User: The target is the putative chemotaxis response regulator receiver protein CheY, from Nitrosopumilaceae.

Target sequence: MKIRVMLIDDYHDVTGVISEFLGFNSIDVIAIGRNGKEAVELYKKYSPDVVVMDYLMPQYNGLYGLENIRKINPNAKVIMLTGSVDEKLQDELIAQGASEILPKPSSMNIIMETIKKVSINNSIPLSN

Starting binder sequence: NPKPTTPAEKREAARRKKELLKELDEANYELVQIKTGQLPATPEEEEAVKAEKARIIAELRAL

Computed backbone of the complex, before any changes:
Amino acid sequence: MKIRVMLIDDYHDVTGVISEFLGFNSIDVIAIGRNGKEAVELYKKYSPDVVVMDYLMPQYNGLYGLENIRKINPNAKVIMLTGSVDEKLQDELIAQGASEILPKPSSMNIIMETIKKVSINNSIPLSN
Amino acid sequence: NPKPTTPAEKREAARRKKELLKELDEANYELVQIKTGQLPATPEEEEAVKAEKARIIAELRAL
Repeated sequence: MKIRVMLIDDYHDVTGVISEFLGFNSIDVIAIGRNGKEAVELYKKYSPDVVVMDYLMPQYNGLYGLENIRKINPNAKVIMLTGSVDEKLQDELIAQGASEILPKPSSMNIIMETIKKVSINNSIPLSN
Repeated sequence: NPKPTTPAEKREAARRKKELLKELDEANYELVQIKTGQLPATPEEEEAVKAEKARIIAELRAL
């Protein structure tokens, strides 16, 4: 069975290269959204196994998306991509239950391996 | 080339796929850095990476 992934990023070139790479690795990108509000709407509609979501997005950022997805499903697997080294932000993402935080940019292989890791992990999320 | 059928041919196809995916990852990483302004590149340099990527994808699809 293929892992069902949702990608949330406001740069189409970025979601395009990730989706292409994952497709060659038998991971199914089932939805693509452009902000945290779309992330919540698409999560409700498609129930993905893993969400890969950028933090910095106009209007509704990744923290908004993470918080509200976790309200829908407290066991949601959400990988956050951030270019920020701000420890306060990273602490907040962990507290809100991010499964992993990756730097932006990350290689497609790192993103793929992280998707595989969190998709099989039934342990307690990073938030307590 | 015909699709692999023997265990040895399947192992070689899998090995080649891993090699091509590593090359694709490297090309994609470079392209994202160019598009986000993190790596300066001339239009010719960007097009060369795109051409290399296209060749890699064609080979992946042929496997």

Advisor: The structures and binding effects discussed here may be plausible, but all are computed rather than measured.

User: The first trial changes the binder's Leu24 to Ala, Asp25 to Phe and Arg61 to Ala. Is that predicted to strengthen or weaken binding?

Advisor: It is predicted to weaken it. The replacements shorten a side chain on each helix and swap an acid on the first for an aromatic ring. Neither this variant nor the starting design docks reliably, so contacts cannot explain the difference. The starting design is the current lead.

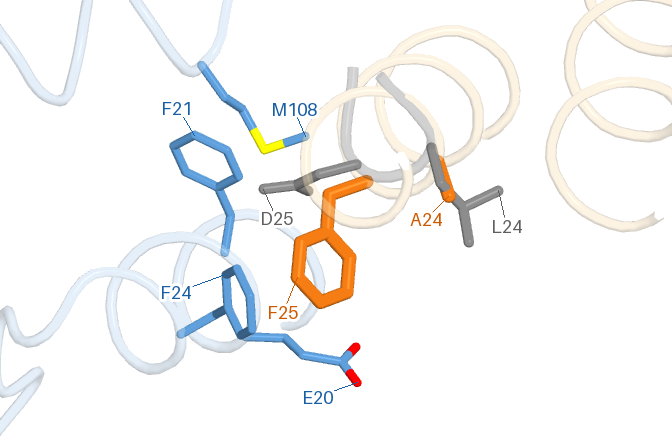
Asp25 to Phe and Leu24 to Ala near target Glu20, Phe21, Phe24 and Met108, with the old binder overlaid on the new pose, old side chains gray, new ones orange and target residues blue. Dashes in these pictures mark polar contacts in a single prediction; the description keeps to bonds found in a majority of the models.

User: Does Tyr29 to Ser make the binder stick better?

Advisor: No, predicted binding gets worse, and the replacement is dropped. Serine keeps a hydroxyl at this first-helix position but gives up the ring. Lost packing surface may matter, though neither placement is certain enough to tell.

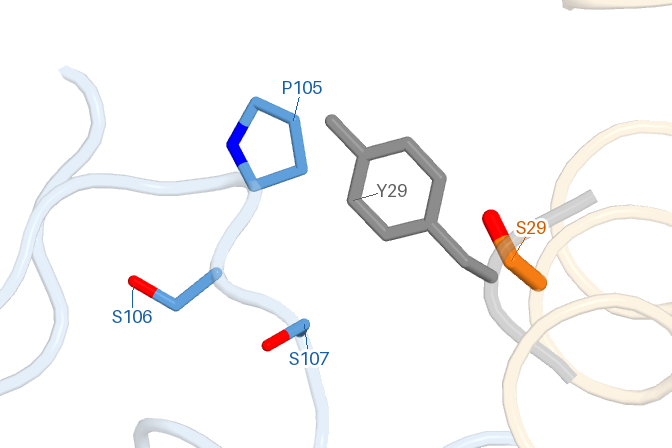
Tyr29 to Ser beside target Pro105, Ser106 and Ser107.

User: Is Leu24 to Tyr with Tyr29 to Val an upgrade or a downgrade?

Advisor: A predicted downgrade. The first helix gains a ring at one position and trades another for a short, branched side chain. With no dependable pose, neither replacement can be singled out, and the current lead stays.

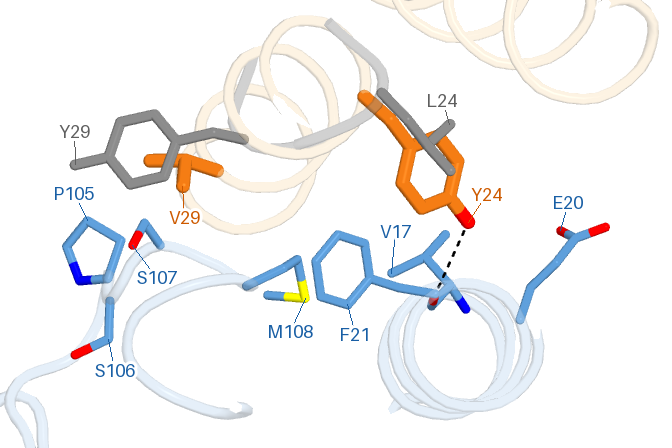
Leu24 to Tyr and Tyr29 to Val, with target Val17, Glu20, Phe21 and Pro105 through Met108.

User: Would Leu24 to Val, Asp25 to Glu and Ile57 to Val strengthen or weaken binding?

Advisor: They are expected to weaken it, so none is kept. Each is chemically mild, lengthening the acid or trimming a hydrophobic side chain on either helix. The binder's position remains unresolved, leaving the cause unclear.

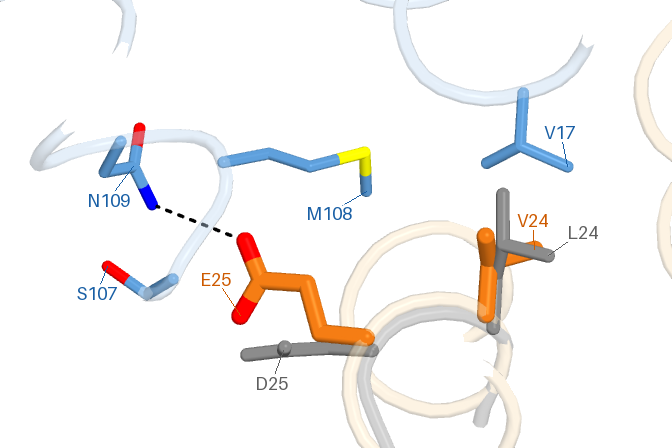
Asp25 to Glu and Leu24 to Val near target Val17, Ser107, Met108 and Asn109, with the old binder overlaid on the new pose.

User: Does Gln38 to Val, in the binder's loop, help it stick?

Advisor: No, computed binding stays roughly where it was. Exchanging a polar amide for a small hydrophobic group leaves the docking as uncertain as before, and the current lead keeps glutamine.

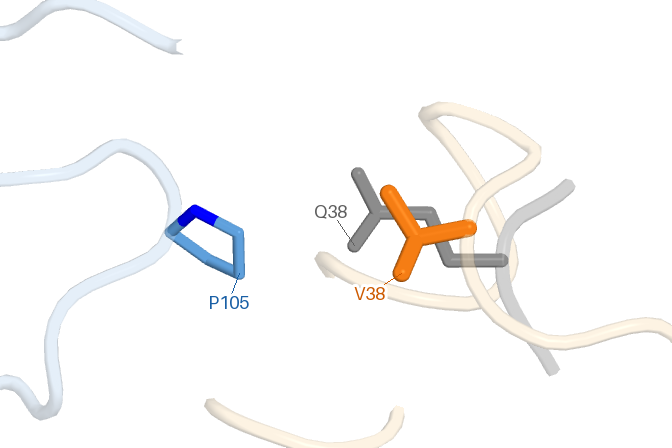
Gln38 to Val beside target Pro105.

User: Upgrade or downgrade for Arg61 to Asp?

Advisor: A downgrade in the predictions, so arginine stays. Near the end of the second helix, a long positive side chain becomes short and negative. Either length or charge could matter, but there are no trustworthy contacts to consult.

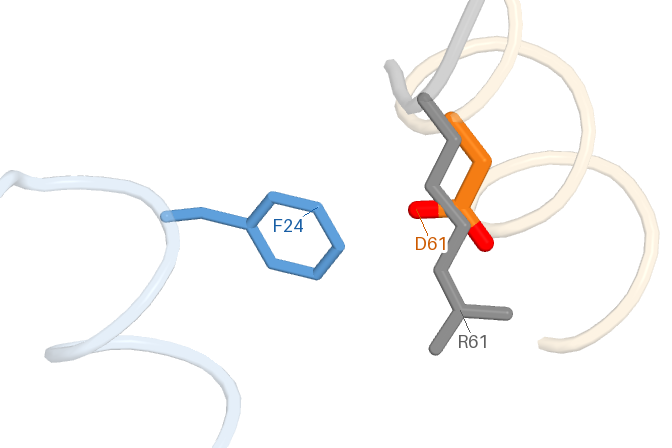
Arg61 to Asp beside target Phe24.

User: Do Lys17 to His, Asp25 to Lys and Ile57 to Val strengthen or weaken binding?

Advisor: Together they are predicted to weaken it and are set aside. The pose is still unsettled. Every trial replacing binder Asp25 so far has fared worse, but other replacements always came along, so its importance is only a suspicion.

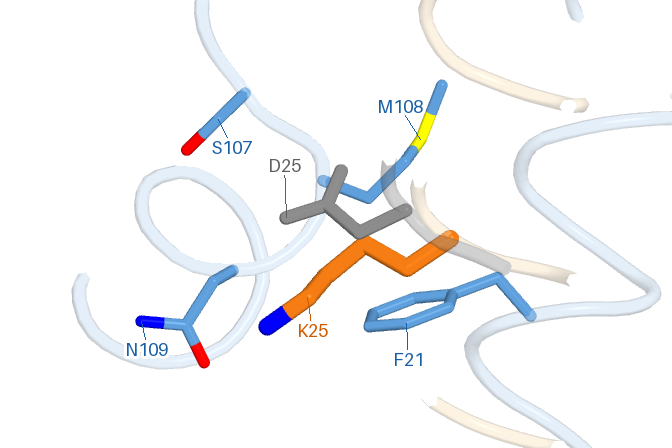
Asp25 to Lys among target Phe21, Ser107, Met108 and Asn109.

User: Does Tyr29 to Met make it stick better?

Advisor: Yes, predicted binding improves, and this becomes the current lead. Where the tyrosine design had no clear placement, this one has a well-defined pose, with binder Met29 lying against the target's loop at Pro105, Ser106 and Ser107. Given the serine result, a sizeable uncharged side chain probably suits this spot, where it can cover the proline ring.

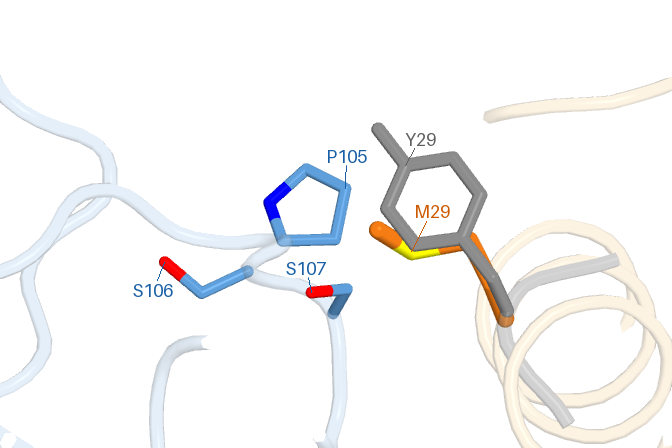
Tyr29 to Met beside target Pro105, Ser106 and Ser107.

User: Is Leu21 to Ala with Leu60 to Ala an upgrade or a downgrade?

Advisor: A large predicted downgrade. In the current lead, Leu21 on the first helix rests against target Phe21 and Phe24, while Leu60 on the second also meets target Phe24. With alanines, the pose becomes unreliable. Methyl groups are probably too small to cover this aromatic patch, though the trial cannot say which leucine matters more. Both are retained.

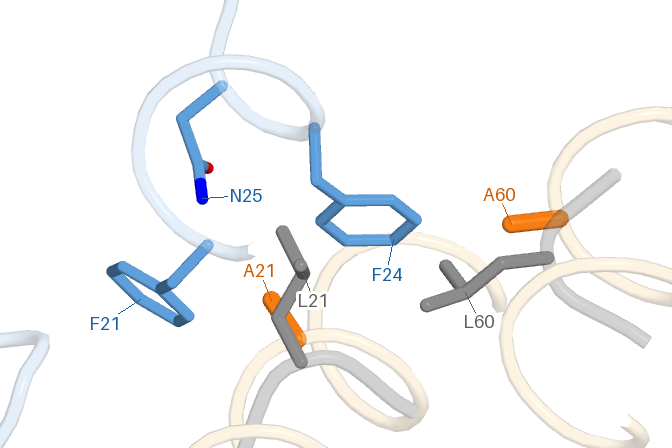
Leu21 to Ala and Leu60 to Ala near target Phe21, Phe24 and Asn25.

User: Would Met29 to Tyr with Lys53 to Arg strengthen or weaken binding?

Advisor: The pair is predicted to strengthen it and enters the current lead. Tyr29 covers the same target loop as methionine did, and Arg53, on the second helix, keeps lysine's salt bridge to target Glu20. Elsewhere, binder Asn28 gains contact with target Met108, and binder Gln38 with target Pro105.

This design differs from the start only by Arg53, so arginine appears helpful, perhaps because its broad charged group pairs well with a carboxylate. Whether tyrosine beats methionine alongside it is untested.

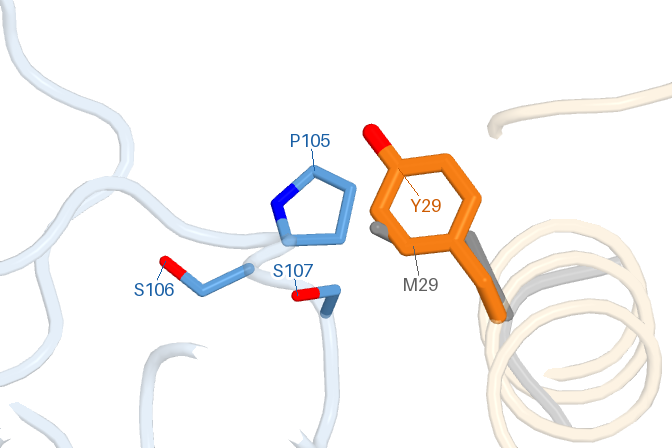
Met29 to Tyr beside target Pro105, Ser106 and Ser107.

User: Does Ile57 to Tyr give a better grip?

Advisor: No, modelled binding is worse, and isoleucine stays. Ile57 sits on the second helix against target Phe24, and with tyrosine the docking turns uncertain. An aromatic partner might seem natural for phenylalanine, but a broad, rigid ring may not fit here.

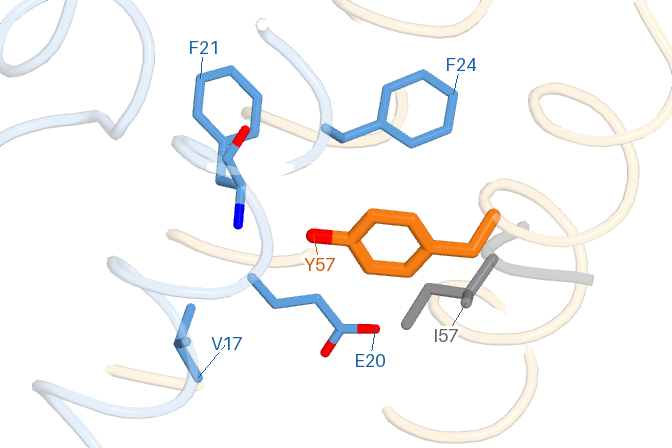
Ile57 to Tyr among target Val17, Glu20, Phe21 and Phe24.

User: Upgrade or downgrade for Tyr29 to Arg with Leu60 to Asp?

Advisor: A steep predicted downgrade, so both are discarded. Tyr29 covered target Pro105 through Ser107, and Leu60 leaned on target Phe24, whereas the variant has no dependable placement. Both replacements put charge against uncharged surface, where shedding water is probably costly, and either could be responsible.

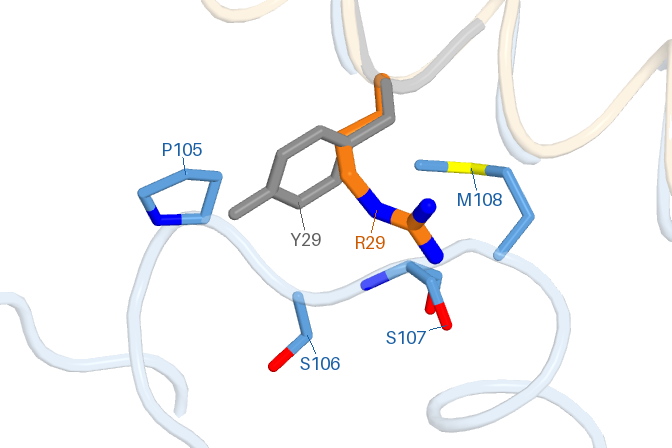
Tyr29 to Arg near target Pro105 through Met108, with the variant overlaid on the earlier design's pose.

User: Does Lys17 to Leu strengthen or weaken binding?

Advisor: It is predicted to weaken it sharply, so lysine remains. From the first helix, binder Lys17 hydrogen bonds to the backbone of target Phe24. Leucine's side chain cannot do that, and the pose loses its definition. This suggests that the edge of the aromatic patch needs a polar anchor.

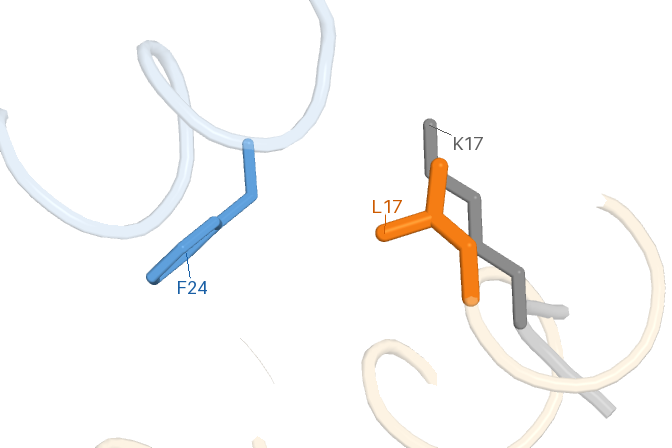
Lys17 to Leu beside target Phe24.

User: Does Gln33 to Met make the binder stick better?

Advisor: No, predicted binding is about the same. Gln33, late in the first helix, only grazes target Pro105. Methionine makes fuller contact, but binder Gln38 loses its own contact with that proline, so the changes may cancel. The current lead is unchanged.

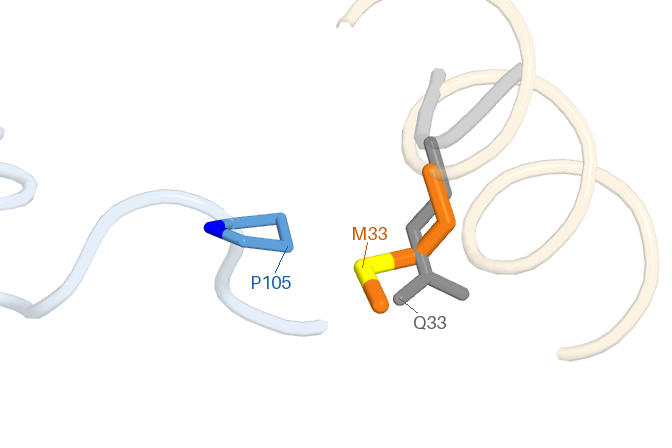
Gln33 to Met beside target Pro105.

User: And is Gln33 to Leu an upgrade or a downgrade?

Advisor: Neither; it is a sideways move in the predictions and is not kept. Leucine also settles against target Pro105 while binder Gln38 loses touch with it. Extra hydrophobic surface here seems merely to change which residue covers the proline.

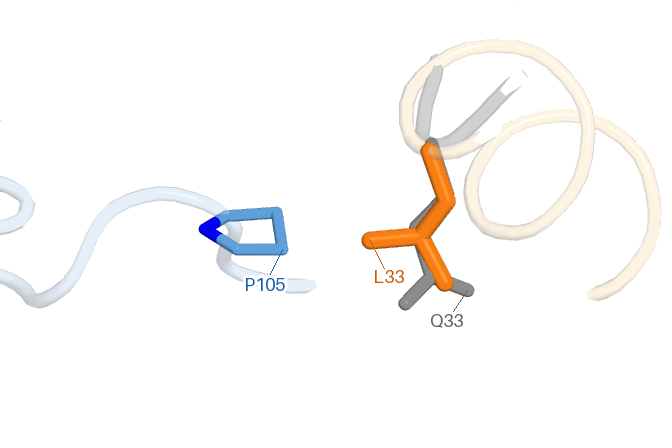
Gln33 to Leu beside target Pro105.

User: Would Asn28 to Gln, Lys35 to Leu and Leu60 to Phe strengthen or weaken binding?

Advisor: They are expected to weaken it greatly, and the current lead stands. Binder Asn28 touched target Val17 and Met108, Lys35 formed a salt bridge with target Asp13, and Leu60 met target Phe24. The variant no longer docks convincingly. Leucine cannot preserve the salt bridge, and the other replacements add bulk that may crowd the interface, but their effects cannot be separated.

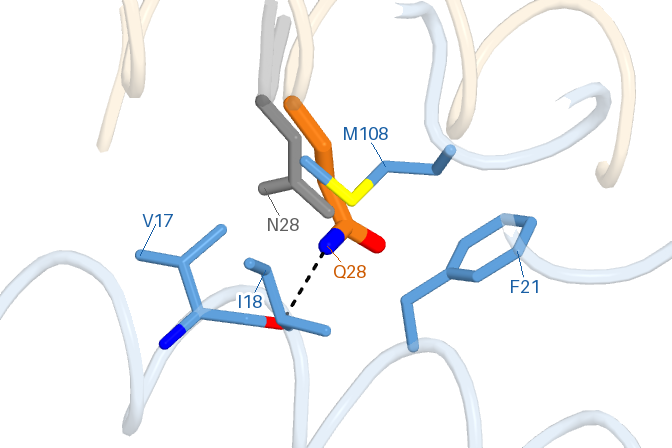
Asn28 to Gln among target Val17, Ile18, Phe21 and Met108.

User: Does Asn28 to Ser improve the hold on the target?

Advisor: Yes, predicted binding improves by a large margin, making this the current lead. Midway along the first helix, serine keeps asparagine's contact with target Met108 but not with target Val17. Binder Asp25 also stops packing against target Ser107 and Met108. These lost contacts do not explain the gain. Possibly a smaller side chain lets the helix seat more comfortably, or avoids burying an amide against hydrophobic residues.

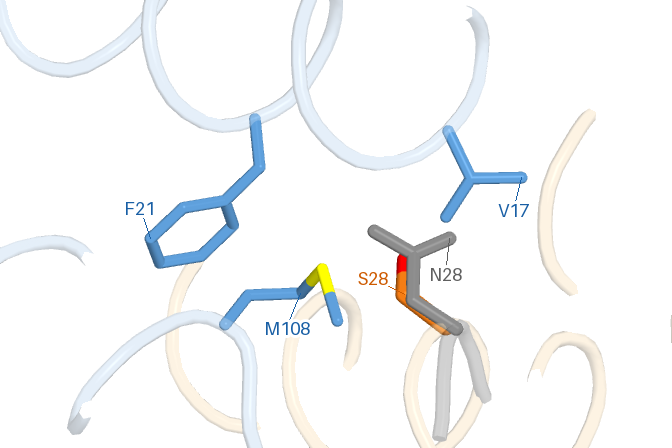
Asn28 to Ser among target Val17, Phe21 and Met108.

User: Are Leu31 to Tyr, Gln38 to His and Ile57 to Lys together an upgrade or a downgrade?

Advisor: A predicted upgrade, and all three are carried forward. On the first helix, Tyr31 rests against target Val17, which leucine only brushed. In the loop, His38 keeps glutamine's contact with target Pro105. Lys57 preserves isoleucine's contact with target Phe24 and adds packing and a salt bridge with target Glu20. Lysine plausibly suits this boundary because its flexible carbon chain can lie along the ring while its charged tip reaches the acid. No replacement can take the credit alone.

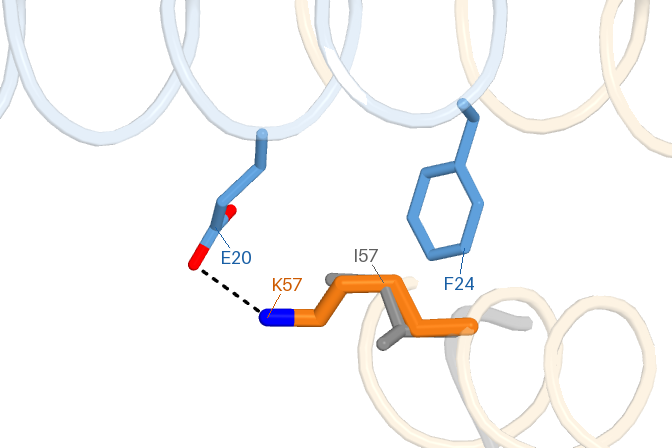
Ile57 to Lys beside target Glu20 and Phe24.

User: Which design is best overall, and what does this target want from a binder?

Advisor: The current lead is best, with a confidently modelled interface and far better predicted binding than the start. It carries Asn28 to Ser, Leu31 to Tyr, Gln38 to His, Lys53 to Arg and Ile57 to Lys.

Final binder sequence: NPKPTTPAEKREAARRKKELLKELDEASYEYVQIKTGHLPATPEEEEAVKAERARIKAELRAL

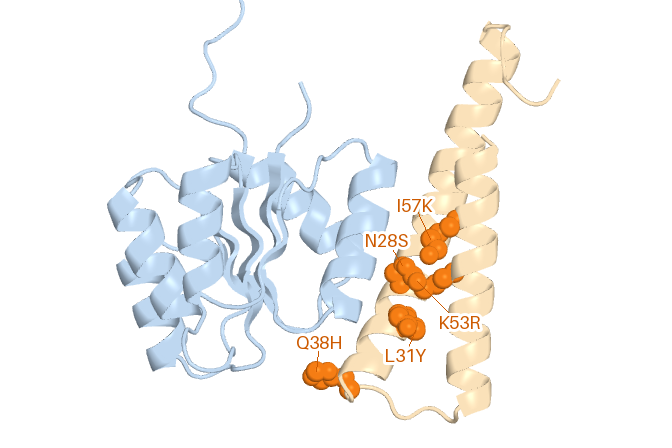
The whole final complex, with the target pale blue, the binder pale orange and side chains that differ from the start as orange spheres.

The predictions favor hydrocarbon cover for the target's aromatic patch. Binder Leu24 meets target Phe21 and Phe24, and binder Lys57, Leu60 and Arg61 also surround target Phe24. Binder Leu21 lies alongside, now against target Asn25.

They also favor polar partners around that patch and beyond it. Binder Lys17 hydrogen bonds to the backbone of target Phe24, and binder Asp25 to that of target Met108 and Asn109. Long, positive side chains at binder positions 53 and 57 pair with target Glu20, as Lys35 does with target Asp13.

Along the first helix, the favored pattern is a small serine at 28 against target Met108, a sizeable uncharged residue at 29 over the target's Pro105 loop, and Tyr31 and Val32 against target Val17.

The predictions argue against leucine at binder position 17, serine at 29, tyrosine at 57 and aspartate at 61. From combined replacements, they also caution against shrinking the interface leucines, replacing Asp25, or adding charge at 29 and 60. Extra hydrophobicity at 33 or 38 brings no predicted benefit.